User: The target is a DUF2250 domain-containing protein from Nanoarchaeota, and the binder is a nanobody. How does the starting design sit?

Target sequence: MKDEEIKLLAKLLSTDPDYLKIMEHLKIANVDYIKNINKYTKIDIDKIQKIILELLDLKIVEEVHLKTVKRTTARLKKQFQVRMHHTYYRLTNLGKLVYRYLRDSK

Starting design: EVQLVESGGGLVQPGRSLTLSCAASGFTVSSYAMGWYRQAPGKQRELVAAISRLLSYYADSVKGRFTISRDNAKNSIYLQMNSLRPEDTALYYCARFEVFTDYVSQVWGQGTQVTVSS

Predicted starting complex, target first:
């Protein structure tokens, strides 16, 4: 049933301990962004970016969409305002289940 | 529609090698976690190897002898099996992990038989 598939994901992610470190941080923080994850885990930002991408692909993590403001002006289409995005991430329900298996197997 | 077709099985002597192939259609292999499972008669199906974007996993019984790989141009994954042993005899299945919000399911191929016997 579900347990075998969750265990399989846990086995895959267990091959690099930084996955557990990031998931544990997100469990504790509830939601966070990459620079803050770097601050608390001490994992290199480039590696966090790659891990987050993989966790998104596996649906273990999801983006929390914060509002972004876009401006469109008529005459010129002129120019679109470029804004800095704060992209926040959190564990999904699947991610919490996989985290439990990872935590319990250490 | 999603399909996985395994091939490359056969009868081989102990110590020899085989390469299993899994051709995928209806999706792009590079976008999913994929794996190889095996099931011998009367035994439970077991995970042999898995591959994701960044990670590879191997069961202890095959580590060092088997290699999972992906060829995006052929939309396929492979299992290179070296130093085959009689206990590797099984029906080998390719699987794609389909992940939903609350659970994971798997899409399976029909399997390809590997028999290691003198």
């Amino acid at each position: 049933m579900k347990d075998e598939e969750i265990k399989l994901l846990a086995k895959l992610l267990s091959t690099d301990p930084d996955y557990l470190k990031i998931m544990e941080h997100l469990k504790i923080a509830n939601v966070d962004y990459i620079k803050n994850i770097n601050k608390y885990t001490k994992i290199d930002i480039d590696k966090i970016q790659k891990i987050i991408l993989e966790l998104l692909d596996l649906k273990i993590v999801e983006e929390v969409h914060l509002k972004t403001v876009k401006r469109t002006t008529a005459r010129l289409k002129k120019q679109f305002q470029v804004r800095m995005h704060h992209t926040y991430y959190r564990l999904t329900n699947l991610g919490k289940l996989v985290y439990r298996y990872l935590r319990d197997s250490k | 529609e999603v399909q996985l077709v395994e091939s490359g099985g056969g009868l081989v002597q102990p110590g020899r090698s085989l390469t299993l192939s899994c051709a995928a259609s209806g999706f792009t292999v590079s976008s999913y976690a994929m794996g190889w499972y095996r099931q011998a008669p009367g035994k439970q199906r077991e995970l042999v190897a898995a591959i994701s974007r960044l990670l590879s996993y191997y069961a202890d019984s095959v580590k060092g002898r088997f290699t999972i790989s992906r060829d995006n141009a052929k939309n396929s994954i492979y299992l290179q099996m070296n130093s085959l042993r009689p206990e590797d005899t099984a029906l080998y299945y390719c699987a794609r992990f389909e992940v939903f919000t609350d659970y994971v399911s798997q899409v399976w191929g029909q399997g390809t038989q590997v028999t290691v016997s003198s």

Model: All structures and outcomes here are computed, not measured. Numbering runs sequentially along each chain, without an antibody scheme.

The nanobody lies against a mostly helical surface. Its Tyr37, Leu47 and Phe97 cover target Leu8. In CDR2, Ser52, Leu55 and Tyr57 gather around target Leu12, while residues 52 to 54 hydrogen-bond to target Glu54. CDR3 reaches target Leu9, Leu58 and Leu94. This design is the first reference, the best candidate so far.

User: What is the expected outcome of Ala33Val with Phe100Gly?

Model: Binding is likely improved. In CDR1, Ala33 only grazes target Leu58, whereas valine rests against target Leu12, plausibly filling a hydrophobic gap. CDR3 position 100 skims target Leu94 with or without its ring. Neither mutation can take sole credit, and both enter the reference.

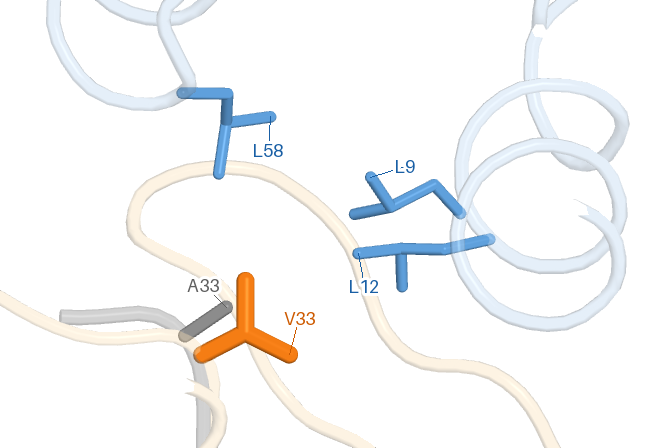
Ala33Val is shown near target Leu9, Leu12 and Leu58, with the old side chain gray, the new one orange and target residues blue. Here and below, any dashes link polar atoms that lie close in one sampled model; only those that persist from model to model count as bonds in the text.

User: Good or bad for binding: Ser56Thr with Val99Ile?

Model: Neither, by prediction. CDR2 position 56 still only brushes target Leu12 and Thr15. In CDR3, isoleucine turns valine's light touches into packing against target Leu9 and Leu58, but that closer hydrophobic contact brings the pair no net gain. The reference stays.

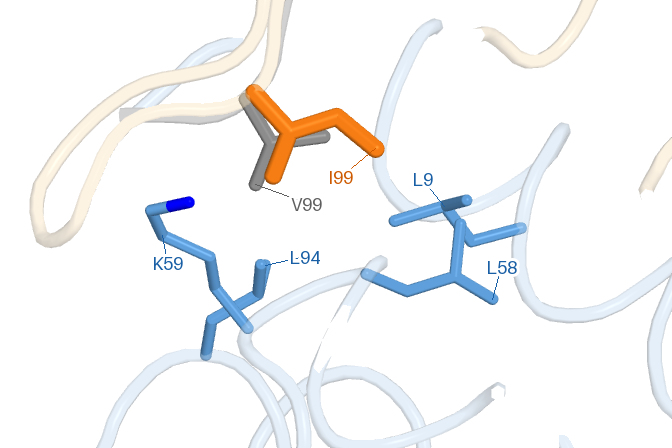
Val99Ile is shown with target Leu9, Leu58, Lys59 and Leu94.

User: Characterise the outcome of Ala50Tyr.

Model: Predicted binding is impaired. Ala50 in CDR2 hardly reaches target Leu8 and Leu12. Tyrosine presses on both and hydrogen-bonds to the Leu8 backbone, and binder Gly100 gains a backbone hydrogen bond to target Glu5. However, binder Val33, Tyr57 and Val104 lose their packing against target Leu12, Thr15 and Glu5, respectively. The ring may crowd the interface, and alanine is kept.

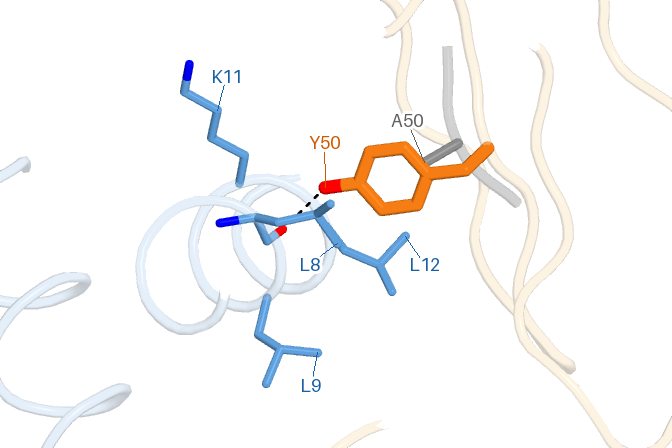
Ala50Tyr is shown with target Leu8, Leu9, Lys11 and Leu12.

User: Rate Asp102Gln as positive, negative or null for affinity.

Model: Null, most likely. Asp102 in CDR3 lightly touches target Lys2 and Asn93, and glutamine grazes only Lys2. Its charge seems to matter little with so marginal a contact. The reference is unchanged.

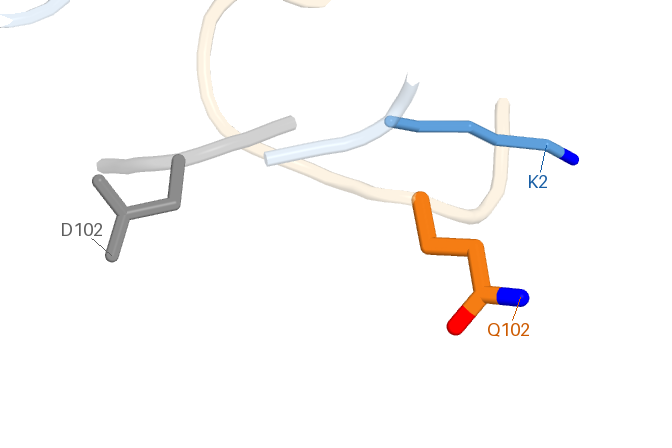
Asp102Gln is shown near target Lys2, with the old binder laid onto the new pose.

User: Is Tyr57Asp bad news for binding?

Model: No, the prediction is neutral. Binder Tyr57 lies against target Lys11, Leu12 and Thr15. Aspartate keeps the latter two contacts and forms a salt bridge with the lysine, which also gains a backbone hydrogen bond with binder Tyr58. Binder Phe97 slips off target Leu8. The gains may offset the losses, and tyrosine stays.

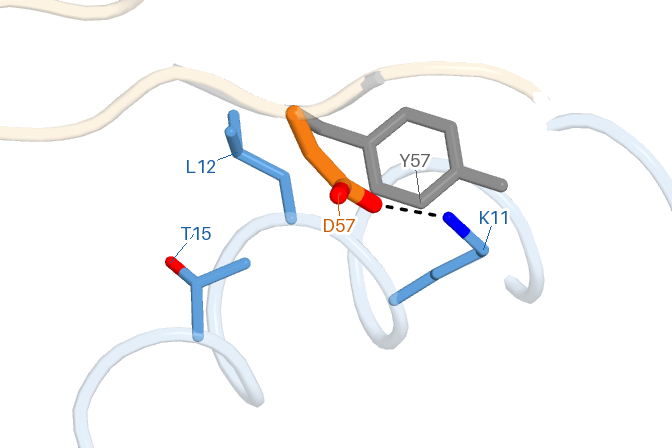
Binder Tyr57Asp is shown with target Lys11, Leu12 and Thr15.

User: Does binding rise after Phe97Leu?

Model: Yes, it is predicted to rise. This CDR3 side chain shifts from target Leu8 to target Glu5 and Leu9. A smaller residue may settle against that helix more easily than a rigid ring. Leu97 joins the reference.

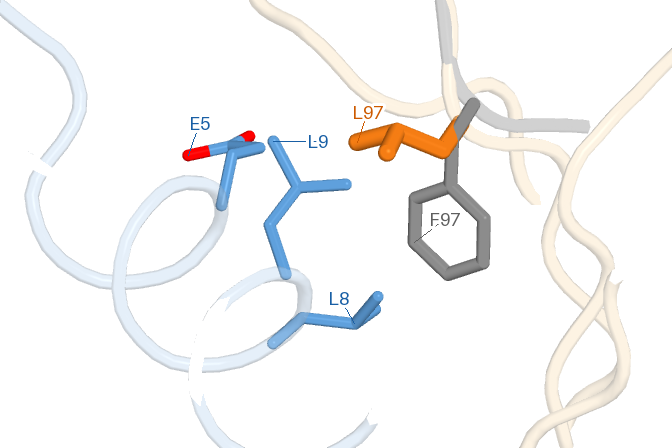
Phe97Leu is shown with target Glu5, Leu8 and Leu9.

User: What is expected of Arg53Gly with Gln106Ala?

Model: Binding is expected to be greatly impaired. Arg53 in CDR2 has a salt bridge to target Asp57 and a backbone hydrogen bond to target Glu54. Glycine loses both, and binder Leu54 stops packing against that glutamate. CDR3 position 106 still meets target Glu5 as alanine. The loosened CDR2 is a plausible cause, though either mutation could contribute. Neither is kept.

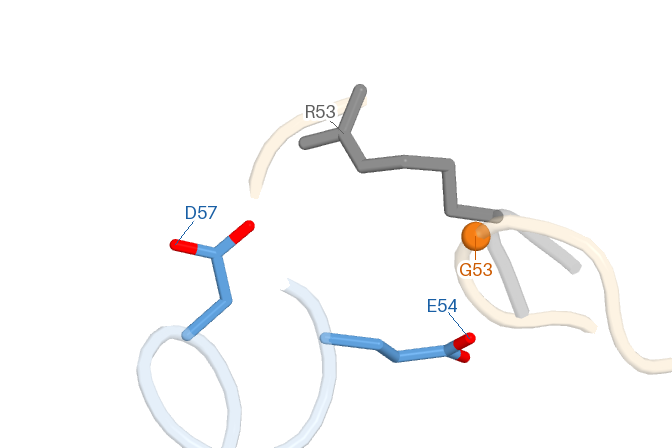
Binder Arg53Gly is shown with target Glu54 and Asp57.

User: Is Leu97Asn good or bad for binding?

Model: Neither, as modelled. Asparagine trades target Glu5 and Leu9 for Leu8, and its neighbours rearrange. Binder Val33 takes over from Leu47 on target Leu8, binder Val99 leaves target Lys59 for Glu5 and Leu9, and binder Val104 leaves target Glu5. Tolerance of a polar residue suggests that size matters more here than hydrophobicity. Leucine stays.

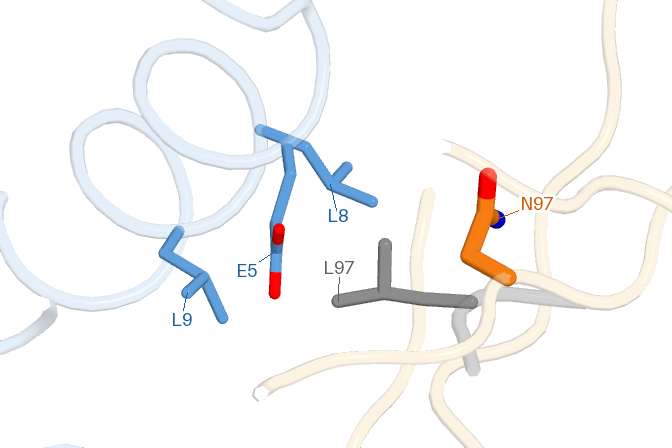
Leu97Asn is shown with target Glu5, Leu8 and Leu9.

User: How would you characterise Val33Thr?

Model: Predicted binding is unchanged. Where valine rests against target Leu12, threonine only brushes target Leu8, Leu12 and Leu58, while binder Gln106 gains a backbone hydrogen bond to target Glu5. Threonine has nearly the same branched shape as valine, which may be why its hydroxyl is tolerated among the leucines. The reference keeps valine.

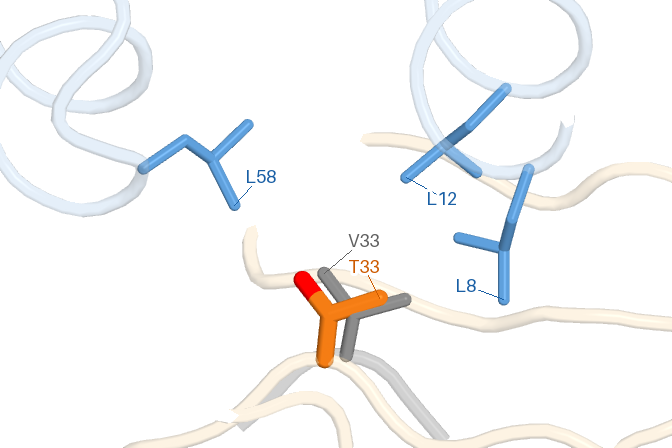
Val33Thr is shown with target Leu8, Leu12 and Leu58.

User: Is Val33Asn positive, negative or null for affinity?

Model: Strongly negative, by prediction. Valine sits against target Leu12, but the asparagine candidate cannot be placed reliably on the target, so there are no new contacts to interpret. Its polar amide and different shape may fit poorly among the target's leucines. Valine remains.

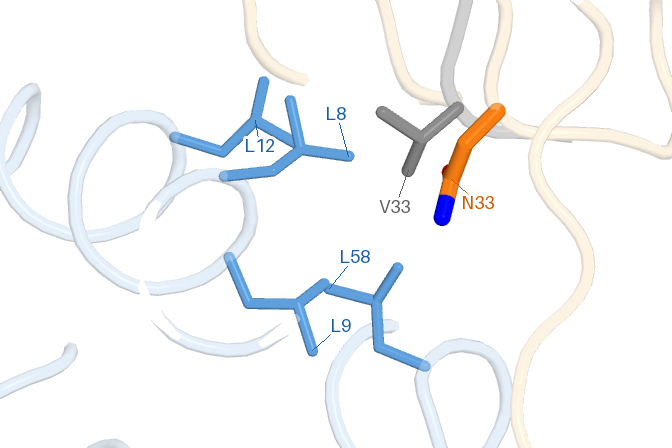
Val33Asn is shown with target Leu8, Leu9, Leu12 and Leu58.

User: Is Val33Ile bad news?

Model: Yes, predicted binding suffers. Isoleucine holds the contact with target Leu12 and adds target Leu58, but binder Tyr57 comes away from target Thr15. Even one extra carbon may be enough to nudge the neighbouring loop out of place. The reference stands.

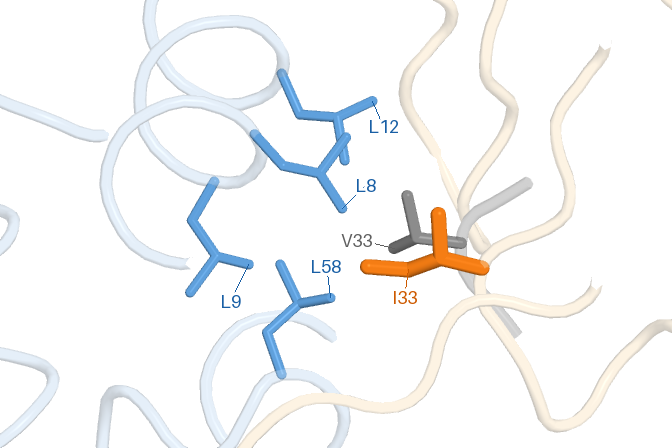
Val33Ile is shown with target Leu8, Leu9, Leu12 and Leu58.

User: Does binding rise after Arg53Gly alone?

Model: No, it is predicted to fall. The backbone hydrogen bond to target Glu54 survives this time, but the salt bridge to target Asp57 goes with the side chain. That suggests a positive charge is valuable beside these two acidic residues, though glycine's flexibility could also be a cost. The mutation is not carried forward.

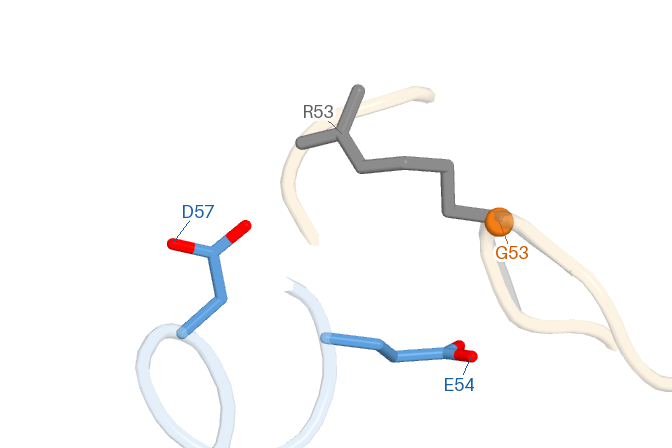
Arg53Gly is shown with target Glu54 and Asp57.

User: What is the expected outcome of Arg53Lys?

Model: Binding is likely improved relative to the reference. Like arginine, lysine makes the salt bridge to target Asp57 and the backbone hydrogen bond to target Glu54, so the charges remain matched. Binder Ser52 loses its packing against target Leu12. These contacts do not explain the gain. Lys53 enters the reference.

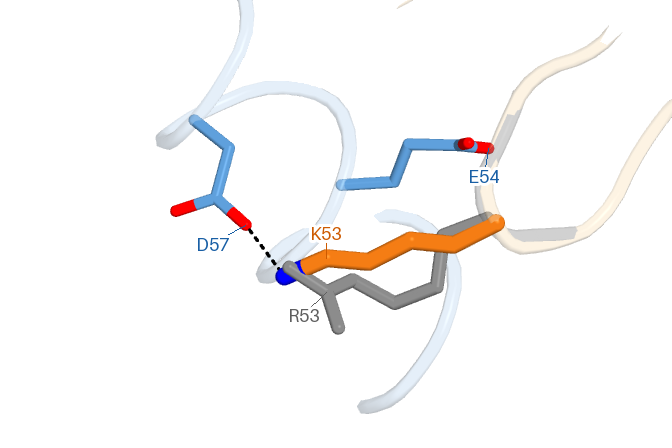
Arg53Lys is shown with target Glu54 and Asp57.

User: Good or bad for binding: Leu54Tyr?

Model: Neither, according to the prediction. Both side chains at this CDR2 position lie against target Lys50 and Glu54. With tyrosine, the backbone hydrogen bond to that glutamate is lost, while binder Ser52 returns to target Leu12. There seems to be room for a ring but no reward for it, and leucine stays.

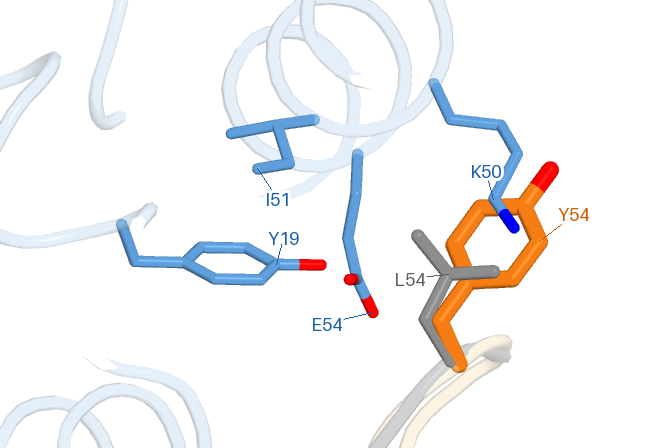
Binder Leu54Tyr is shown with target Tyr19, Lys50, Ile51 and Glu54.

User: Characterise Tyr57Asp on the current reference.

Model: Predicted binding is severely impaired. Aspartate retains tyrosine's contacts with target Lys11, Leu12 and Thr15, and the lysine again gains a salt bridge and a backbone hydrogen bond with binder Tyr58. Binder Lys53 also settles against target Glu54. Farther away, binder Arg45 loses its salt bridge to target Glu4, and binder Val99 and Val104 leave target Lys59 and Met1, respectively.

The same mutation is neutral before Leu97 and Lys53 arrive, so its effect appears to depend on the rest of the binder. Tyrosine is kept.

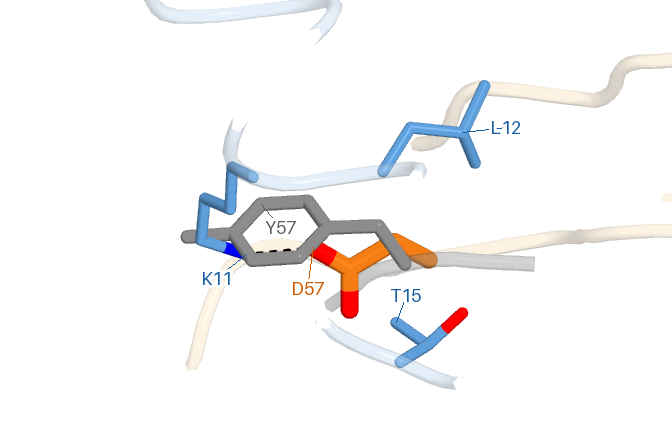
Binder Tyr57Asp is shown with target Lys11, Leu12 and Thr15.

User: How does Tyr57Gln rate for affinity?

Model: Strongly negative, as computed. Glutamine keeps target Lys11 and Leu12 but not Thr15, and binder Tyr58 gains the backbone hydrogen bond to that lysine. Binder Val33, Arg45 and Leu97 lose their contacts with target Leu12, Glu4 and Glu5, respectively. In this reference, the aromatic ring may help seat the whole binding face. Tyr57 remains.

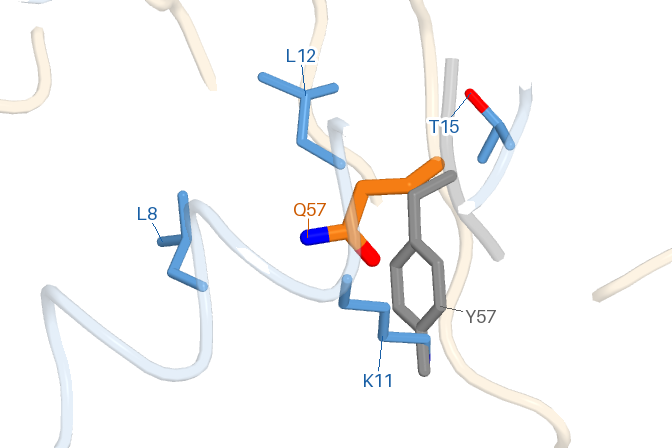
Tyr57Gln is shown with target Leu8, Lys11, Leu12 and Thr15.

User: Is Ser56Met bad news for binding?

Model: No, it is predicted to be neutral. Methionine, like serine, only skims target Leu12 and Thr15, although binder Trp108 gains a contact with target Glu4. Position 56 seems too peripheral for a longer hydrophobic side chain to help. Serine stays.

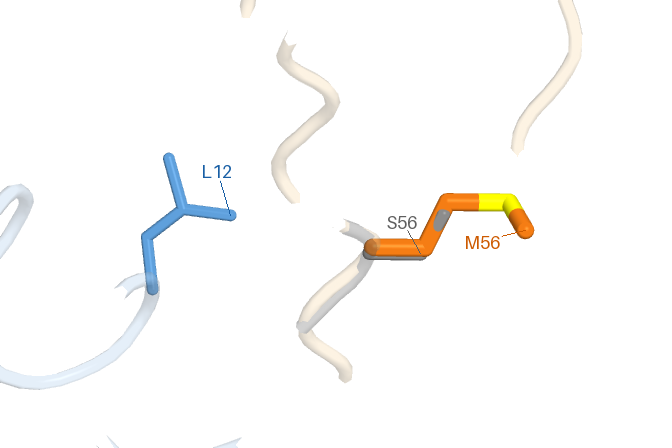
Ser56Met is shown with target Leu12.

User: Does binding rise after Val33Leu?

Model: No, it is predicted to fall sharply. Leucine meets target Leu58 instead of Leu12. Binder Arg45 loses its salt bridge to target Glu4, and binder Tyr57 and Leu97 part from target Thr15 and Glu5, respectively. Leucine is longer than valine and branches farther from the backbone, so it probably fits badly despite being hydrophobic. Valine is retained.

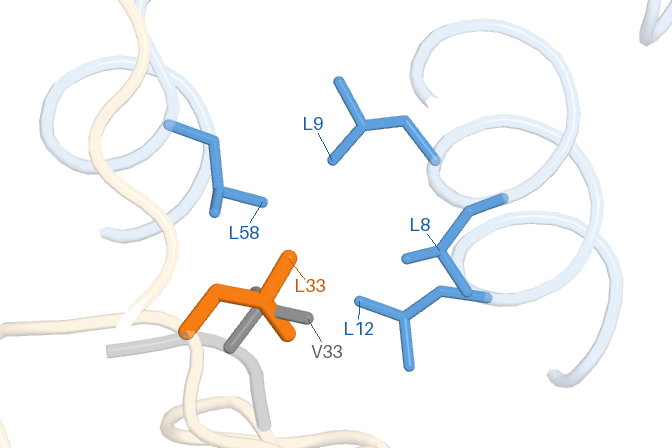
Val33Leu is shown with target Leu8, Leu9, Leu12 and Leu58.

User: Which candidate is best overall?

Model: It is the one carrying Ala33Val, Arg53Lys, Phe97Leu and Phe100Gly. Its predicted binding is far better than that of the starting design, and its interface is modelled with confidence.

Final design: EVQLVESGGGLVQPGRSLTLSCAASGFTVSSYVMGWYRQAPGKQRELVAAISKLLSYYADSVKGRFTISRDNAKNSIYLQMNSLRPEDTALYYCARLEVGTDYVSQVWGQGTQVTVSS

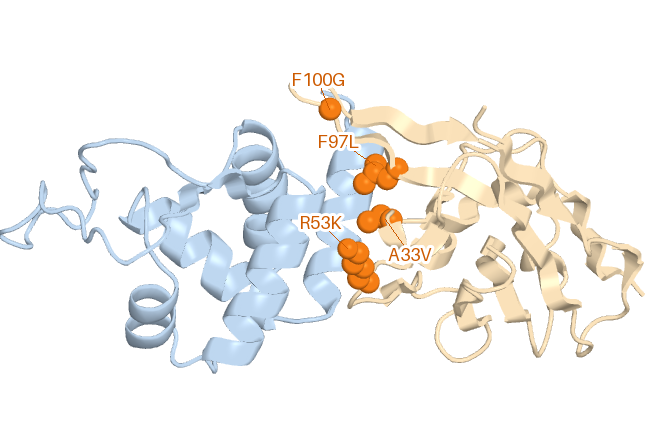
The whole final complex is shown with the target pale blue, the binder pale orange and the side chains that differ from the start as orange spheres.

User: What does this target want from a binder?

Model: The predictions favor compact side chains against target Leu8, Leu9 and Leu12. Binder position 33 suits valine or the similarly shaped threonine, position 50 does better with alanine than tyrosine, and position 97 prefers leucine to phenylalanine while tolerating asparagine.

Around that hydrophobic patch, they favor a positive charge at binder position 53, preferably lysine, facing target Asp57, and tyrosine at binder position 57 across target Lys11, Leu12 and Thr15. Binder Arg45, Leu47, Ser52 and Leu55 also support the modelled interface, though no candidate varies them. Binder positions 54, 56, 99 and 102 tolerate the mutations tried.

The changes to avoid in the binder are asparagine or anything larger than valine at 33, a bulky ring at 50, glycine at 53 and, in the final design, aspartate or glutamine at 57. A new local contact often brings no predicted gain when others are lost elsewhere.